Biochemist: The target is the EfeO-type cupredoxin-like domain-containing protein from a Thermoleophilaceae bacterium.

Target sequence: MPLQITGVITDRSVTISPDGFGAGPVVITIANETKDSHTLTLEGPRVSERVGPINPADTAAIQKTLPEGEYTVTTATANDEGDIDPGKIKVGPERESGSGELLLP

Starting nanobody, numbered sequentially along the chain: QVQLQESGGGLVEAGGSLRLSCLGSGLISSLFKVGWFRQAPGKEREFVASIIIKYGSTNYADSVKGRFTISRDNAKNTVYLQMSSLKPEDTAVYYCAGRAEGKPRVWGQGTQVTVSS

Here is the predicted structure of the unmutated complex.
């Protein structure tokens, strides 16, 4: 079952919650809380996904399996690129039953 | 603080090509985003193109899509705007602007591009 992640485009930044989790399938649902339409891009070591334009007060989703790595979530308008800071995601290893991992004492 | 300086402007015939350069005084790899803007006499400054420095993602104003290409060369510490199929309405002062995360945008001094008919 994919991990559910929320993204929000604000006038200052793209916020992502949670922004740290293990590798595997995700659904990132992005809400646009600004008054402009935005195209949103998720980029990482082997991933480049673009969605939008996302109209004001609307949402869009990215469904993707994310390998371990660091990811940046950026946004842009068609004609006026605001100063919106990127969101960042740290994707760690996926820990699974059957890996044989030992707990520390 | 990175300071930015544009170069490569000049006079060019309509239909011609020109490449603008934006050179950083510090590493442009420390910036999140670099963009090009332009301002014609009597008009407001308008967005032309931008690039996300880390991943190379680009964005363009509708008026320049298909004709202009923004790129970066981190080894030369430079962002470029390749302009082709130039039109008289592209005549303007072109500004490079850069931004680090959480910092205000910094602007270059501008370079004049004049497209003659």
């Amino acid at each position: 079952m994919p991990l559910q992640i929320t993204g929000v485009i604000t006038d200052r930044s793209v916020t992502i919650s949670p922004d740290g989790f293990g590798a595997g399938p995700v659904v990132i649902t992005i809400a646009n809380e600004t008054k402009d339409s935005h195209t949103l891009t998720l980029e990482g070591p082997r991933v480049s996904e673009r969605v939008g334009p996302i109209n004001p007060a609307d949402t869009a989703a990215i469904q993707k399996t994310l390998p371990e790595g660091e990811y940046t979530v950026t946004t842009a308008t068609a004609n006026d690129e605001g100063d919106i800071d990127p969101g960042k995601i740290k994707v760690g290893p996926e820990r699974e039953s059957g890996s044989g991992e030992l707990l520390l004492p | 603080q990175v300071q930015l300086q544009e170069s490569g402007g000049g006079l060019v015939e309509a239909g011609g090509s020109l490449r603008l350069s934006c050179l950083g005084s510090g590493l442009i790899s420390s910036l999140f985003k670099v963009g090009w803007f332009r301002q014609a006499p009597g008009k407001e400054r308008e967005f032309v193109a931008s690039i996300i420095i880390k991943y190379g993602s680009t964005n363009y104003a509708d008026s320049v899509k298909g004709r202009f290409t923004i790129s970066r060369d981190n080894a030369k510490n430079t962002v470029y705007l390749q302009m082709s199929s130039l039109k008289p309405e592209d005549t303007a002062v072109y500004y490079c602007a850069g931004r680090a995360e959480g910092k205000p945008r910094v602007w270059g001094q501008g370079t004049q591009v004049t497209v003659s008919s």

Structural biologist: The structures and binding effects we discuss are all computed predictions, not measurements.

Biochemist: Does Gly102→Phe, in the binder's CDR3, favour or disfavour binding?

Structural biologist: It is predicted to disfavour binding. Gly102 makes a backbone hydrogen bond to the target's Asp85, whereas the phenylalanine variant cannot be placed reliably on the target. Glycine allows close approaches and unusual backbone angles, so a bulky ring may prevent the loop from making that bond. The starting design remains the incumbent.

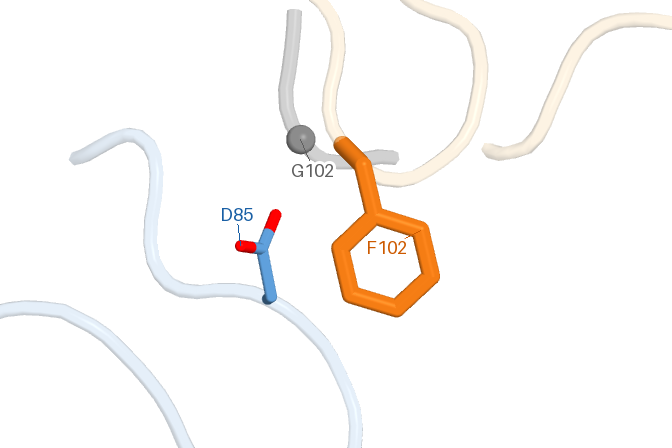
Binder mutation Gly102→Phe near target Asp85, with the old side chain in gray, the new one in orange and the target in blue. The close-ups each come from a single predicted structure, whose polar contacts are dashed; only those that persist from model to model count as bonds in the text.

Biochemist: Is the Arg99→Tyr variant, also in CDR3, a stronger or weaker binder than the incumbent?

Structural biologist: A much weaker one, by prediction. Arg99 rests against the target's Asp83 and forms salt bridges with it and Asp85. With tyrosine, no dependable complex emerges, so I cannot tell whether the trouble lies in what is removed or in what is added.

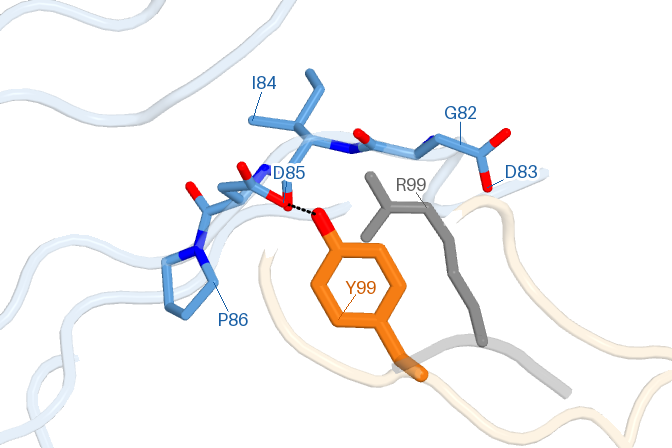
Binder mutation Arg99→Tyr beside the target loop from Gly82 to Pro86.

Biochemist: Would Ser57→Lys, in CDR2, be preferred for engaging the target?

Structural biologist: No, the incumbent is expected to bind better. Ser57 hydrogen-bonds to Glu43 on a target strand. Lysine forms a salt bridge with that glutamate, but also brings its positive charge close to the target's Arg50. Repulsion, perhaps together with the extra length, may outweigh the new attraction.

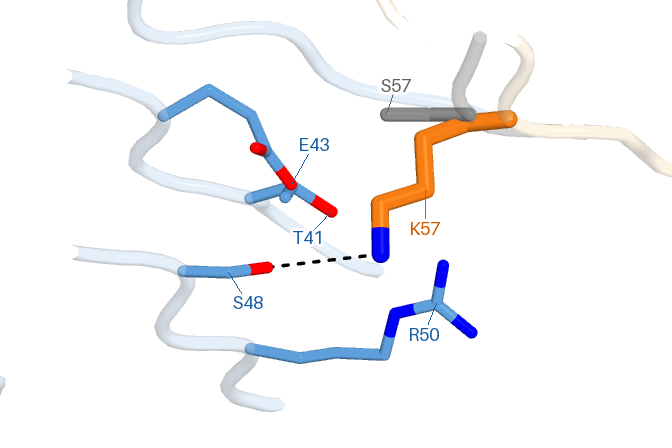
Binder mutation Ser57→Lys with target Thr41, Glu43, Ser48 and Arg50.

Biochemist: What does Glu101→Tyr, in CDR3, do to binding?

Structural biologist: It weakens predicted binding. Glu101 lies against the target's Pro86 and forms a salt bridge with its Lys88. Tyrosine touches these and the neighbouring Asp85, but cannot pair charges. Elsewhere, binder Arg99 gains a hydrogen bond to the backbone of target Asp83, while binder Phe32 loses contact with target Thr74. The gains apparently don't cover the losses.

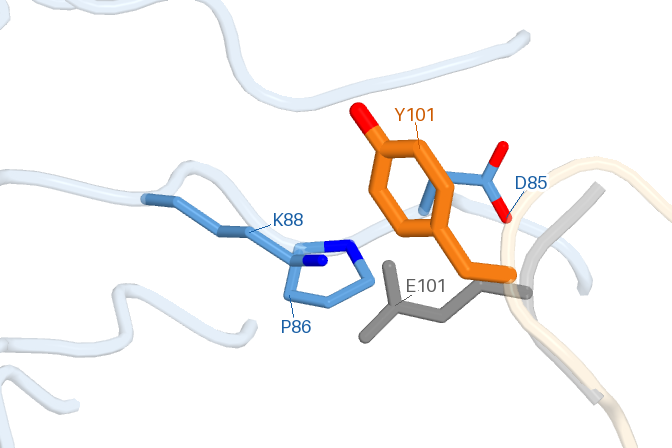
Binder mutation Glu101→Tyr with target Asp85, Pro86 and Lys88.

Biochemist: How would Glu101→Met change the interaction?

Structural biologist: It would weaken it, according to the prediction. Methionine keeps the packing against the target's Pro86 and Lys88, but the salt bridge disappears. That suggests the negative charge matters here, beyond simply filling the space.

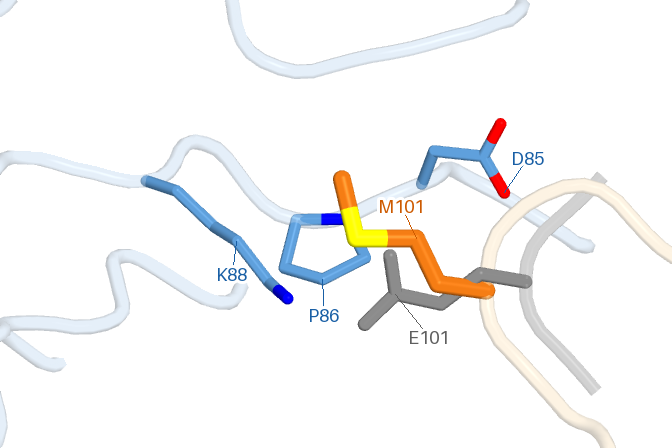
Binder mutation Glu101→Met beside target Asp85, Pro86 and Lys88.

Biochemist: Any binding penalty from Tyr55→Pro, in CDR2?

Structural biologist: Yes, a predicted penalty. Tyr55 lies across the target's Glu43, Gly44 and Thr72, and the proline variant has no well-defined bound arrangement. Proline removes the broad aromatic surface and restricts the backbone, either of which could spoil the fit against these strands.

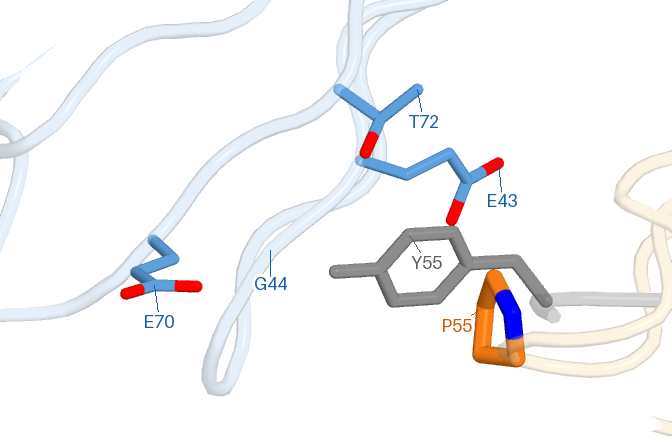
Binder mutation Tyr55→Pro with target Glu43, Gly44, Glu70 and Thr72.

Biochemist: Does Phe32→Arg, in CDR1, work for or against binding?

Structural biologist: Heavily against it, in the model. Phe32 nestles against the target's Thr74 and Pro86, whose methyl group and ring offer nonpolar surface. The arginine variant cannot be positioned with confidence. I infer that this patch is a poor home for a charged group that prefers water.

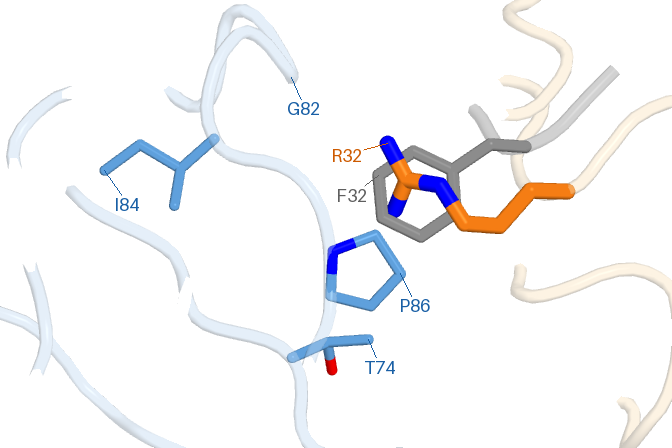
Binder mutation Phe32→Arg with target Thr74, Gly82, Ile84 and Pro86.

Biochemist: Back in CDR3, does Glu101→Asn make a stronger binder or a weaker one?

Structural biologist: A weaker one is predicted. Asparagine is shorter and neutral, so it cannot reproduce glutamate's salt bridge to the target's Lys88. That fits the other mutations here, although this variant's placement is too uncertain to describe its contacts.

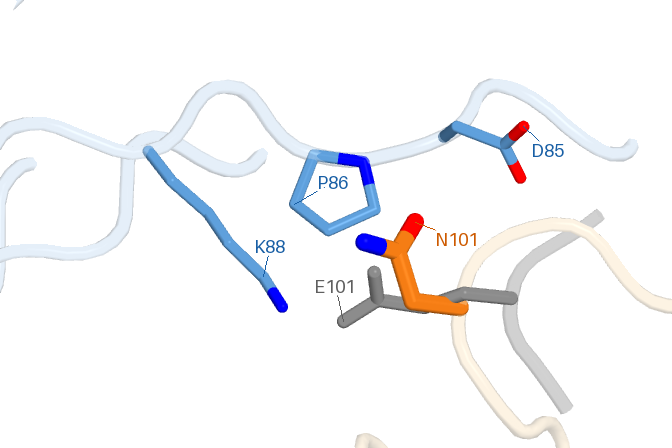
Binder mutation Glu101→Asn with target Asp85, Pro86 and Lys88.

Biochemist: Would the CDR1 variant Lys33→Asn be preferred over the incumbent?

Structural biologist: No, the incumbent has the better computed binding. Lys33 only grazes the target's Thr75, and the variant yields no trustworthy structure of the complex. So faint a contact doesn't explain the loss.

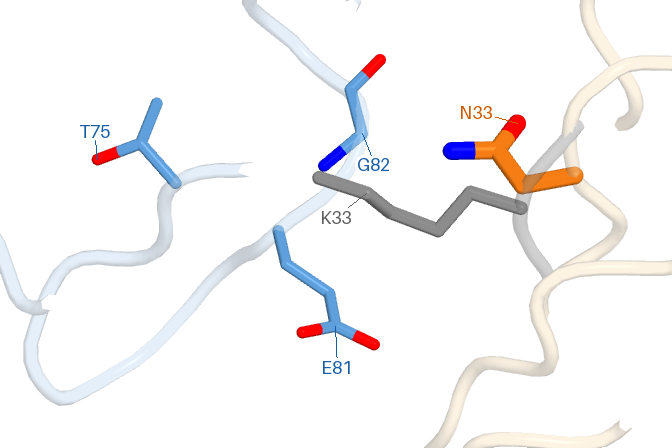
Binder mutation Lys33→Asn with target Thr75, Glu81 and Gly82.

Biochemist: What happens to binding with Ser50→Asn, in CDR2?

Structural biologist: It is predicted to strengthen. Ser50 has no consistent partner on the target, while asparagine hydrogen-bonds to the target's Asp80, probably thanks to its longer reach. Other contacts appear too: binder Phe37 meets that same aspartate, binder Lys54 forms a salt bridge with target Glu70, and binder Tyr55 touches target Pro45. This variant becomes the incumbent, and Asn50 is carried forward.

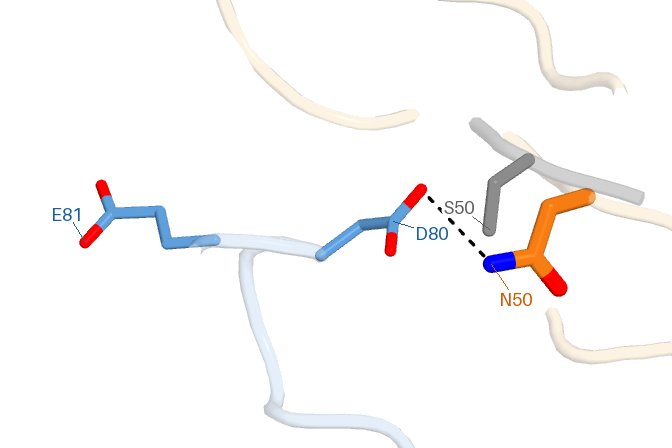
Binder mutation Ser50→Asn beside target Asp80 and Glu81.

Biochemist: How would Lys54→Arg, also in CDR2, alter the interaction?

Structural biologist: It likely wouldn't, as predicted binding is about the same. Arginine preserves the salt bridge with the target's Glu70 and adds some packing against it. Either positive side chain seems to serve, and the incumbent keeps Lys54.

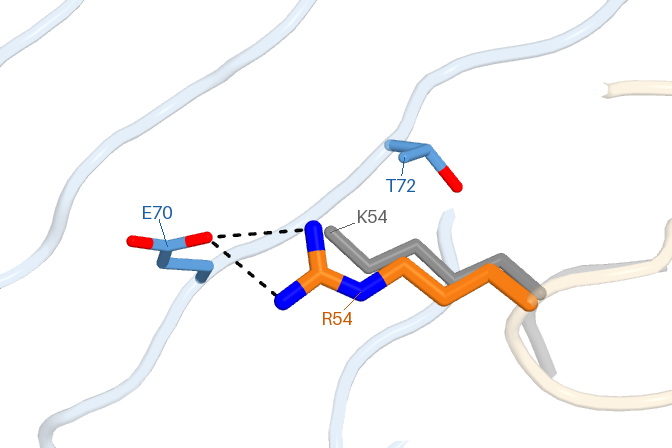
Binder mutation Lys54→Arg with target Glu70 and Thr72.

Biochemist: Is there any cost to Ile52→Asp, in the same loop?

Structural biologist: Yes, a large one in predicted binding. Ile52 sits against the target's Thr74, and the aspartate variant settles into no convincing binding position. It plausibly loses nonpolar packing while bringing a negative charge near the target's Glu43.

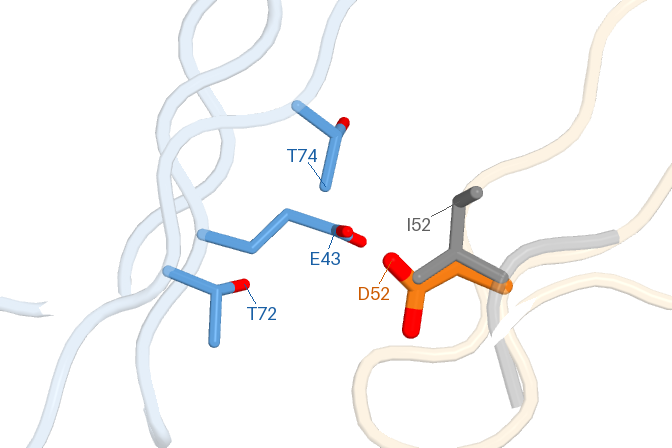
Binder mutation Ile52→Asp, laid onto the earlier design's pose, with target Glu43, Thr72 and Thr74.

Biochemist: With Asn50 now in the binder, does Glu101→Asn favour or disfavour binding?

Structural biologist: It again disfavours predicted binding. Asn101 contacts the target's Asp85 and Pro86, but the salt bridge to its Lys88 is gone. Target Glu43 gains packing from binder Ile52 and a backbone hydrogen bond from binder Gly56, evidently without compensating. Every replacement for Glu101 points to the value of its charge.

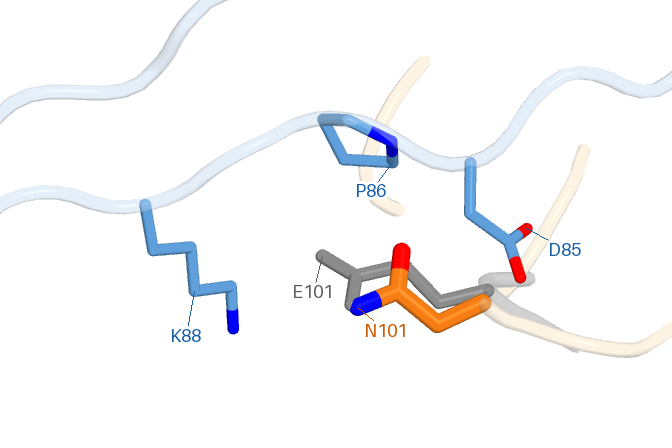
Binder mutation Glu101→Asn beside target Asp85, Pro86 and Lys88.

Biochemist: Which describes Ser57→Tyr in CDR2, a stronger binder or a weaker one?

Structural biologist: A far weaker one, as modelled. In the incumbent, Ser57 makes backbone and side-chain hydrogen bonds with the target's Glu43. Tyrosine trades these for packing against target Thr41, Glu43 and Arg50. Binder Lys54 also loses its salt bridge to target Glu70, and binder Thr58 its backbone hydrogen bond to target Arg50. The ring may be wedging CDR2 away from the strands.

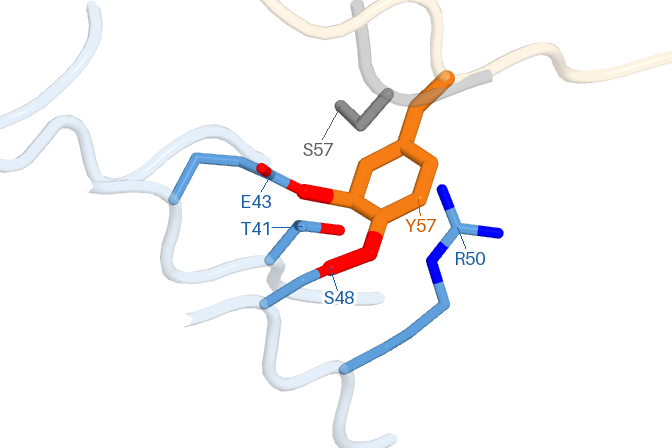
Binder mutation Ser57→Tyr with target Thr41, Glu43, Ser48 and Arg50.

Biochemist: Would Phe32→Met, in CDR1, be the better choice for engaging the target?

Structural biologist: No, the incumbent is predicted to bind better. Methionine still reaches the target's Pro86 but no longer its Thr74. Binder Arg99 gains a hydrogen bond to the backbone of target Asp83, while binder Arg105 loses a salt bridge to target Asp80. Taken with the arginine variant at this position, it suggests that the patch wants the breadth of a ring as well as nonpolar character.

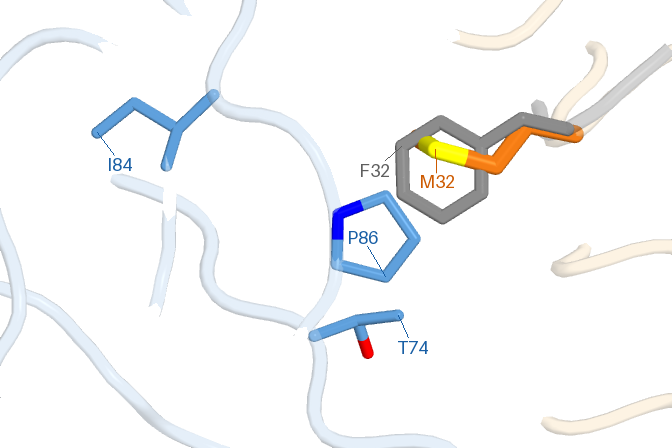
Binder mutation Phe32→Met with target Thr74, Ile84 and Pro86.

Biochemist: What does Arg99→Phe, in CDR3, do to binding?

Structural biologist: It greatly strengthens predicted binding. In the incumbent, Arg99 leans on the target's Asp83, forms salt bridges with it and Asp85, and hydrogen-bonds to the backbone of target Ile84. Phenylalanine gives all that up and merely brushes target Asp80, Gly82 and Asp83. Binder Arg105 also loses its salt bridge to target Asp80. In return, binder Phe47 gains a backbone hydrogen bond to target Asn79, and binder Ile52 gains packing against target Thr41 and Glu43.

The interface may seat better overall, but the local contacts don't explain so large a gain. Nor is any aromatic residue enough, given how tyrosine fares. Its hydroxyl could be responsible, or the absence of Asn50 from that variant. The design with Asn50 and Phe99 becomes the incumbent.

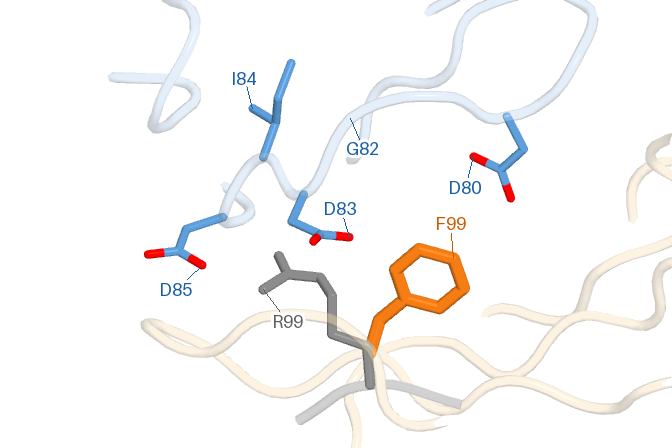
Binder mutation Arg99→Phe with target Asp80, Gly82, Asp83, Ile84 and Asp85.

Biochemist: How would Ser57→Lys change this incumbent's interaction with the target?

Structural biologist: It is expected to weaken it sharply. Ser57 now fits against the target's Glu43, keeps its backbone and side-chain hydrogen bonds there, and also bonds to target Ser48. The lysine variant has no reliable placement. A long, charged chain probably disrupts this close network, and may again be repelled by target Arg50.

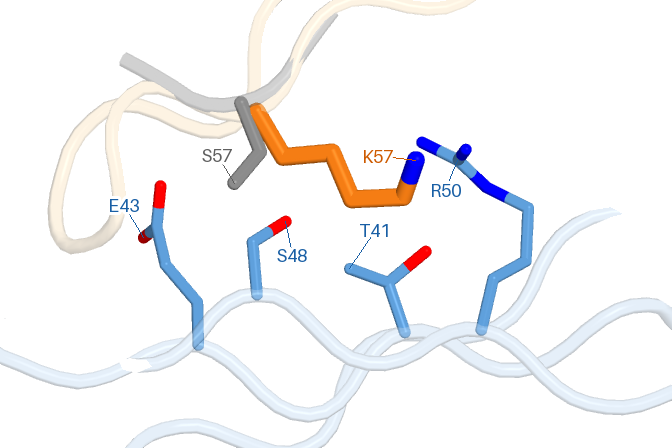
Binder mutation Ser57→Lys, laid onto the earlier design's pose, with target Thr41, Glu43, Ser48 and Arg50.

Biochemist: Any binding penalty from Ser57→Thr?

Structural biologist: Yes, the prediction shows one. Threonine retains the hydrogen bonds and packing with the target's Glu43 and adds contact with its Thr41, but loses the bond to its Ser48. Even an extra methyl group may shift the hydroxyl out of position, so Ser57 stays.

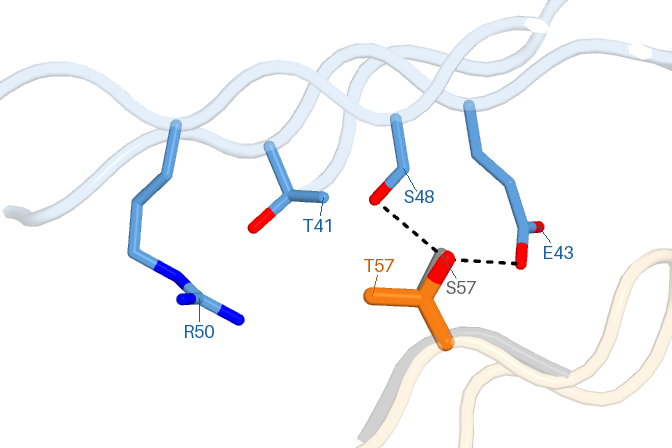
Binder mutation Ser57→Thr with target Thr41, Glu43, Ser48 and Arg50.

Biochemist: Which design is best overall?

Structural biologist: The one carrying Ser50→Asn and Arg99→Phe. It is predicted to bind far better than the starting nanobody, and its interface is modelled with confidence.

Final sequence: QVQLQESGGGLVEAGGSLRLSCLGSGLISSLFKVGWFRQAPGKEREFVANIIIKYGSTNYADSVKGRFTISRDNAKNTVYLQMSSLKPEDTAVYYCAGFAEGKPRVWGQGTQVTVSS

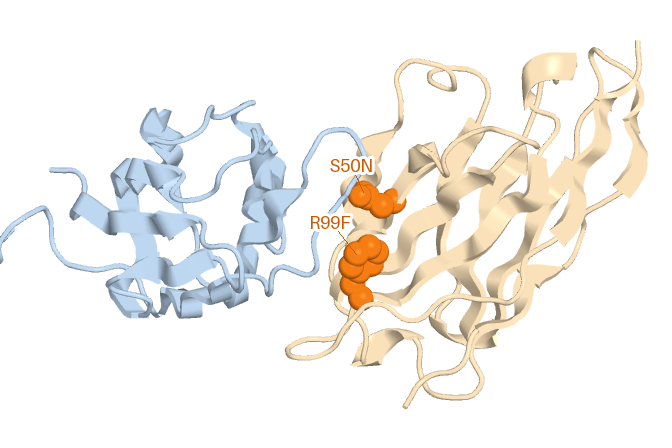
The whole final complex, with the target in pale blue, the binder in pale orange and the side chains from Ser50→Asn and Arg99→Phe as orange spheres.

Biochemist: So what does this target want from a binder?

Structural biologist: The predictions favour a CDR2 lying close along the target's strands, with backbone hydrogen bonds from binder residues 55 to 58 to target Glu43 and Arg50. Within that loop, they favour a small hydroxyl-bearing serine at 57, nonpolar Ile52, aromatic Tyr55, and lysine or arginine at 54 facing target Glu70.

Around the target's acidic loop, they favour the binder's Asn50 amide bonding to target Asp80, and phenylalanine at 99. The binder's Lys33 and Arg105 supply salt bridges there, supported by contacts from its framework residues Phe37, Arg45 and Phe47. Nearby, the preferred binder has the Phe32 ring spanning target Thr74 and Pro86, negative Glu101 opposite target Lys88, and Gly102 bonding through its backbone to target Asp85.

The predictions argue against extra bulk at binder positions 57 and 102, charge at 32 or 52, proline at 55, asparagine at 33 and a neutral residue at 101. They also caution against judging by salt bridges alone: lysine at 57 gains such pairing and is predicted to bind worse, while phenylalanine at 99 gives it up and is predicted to bind far better.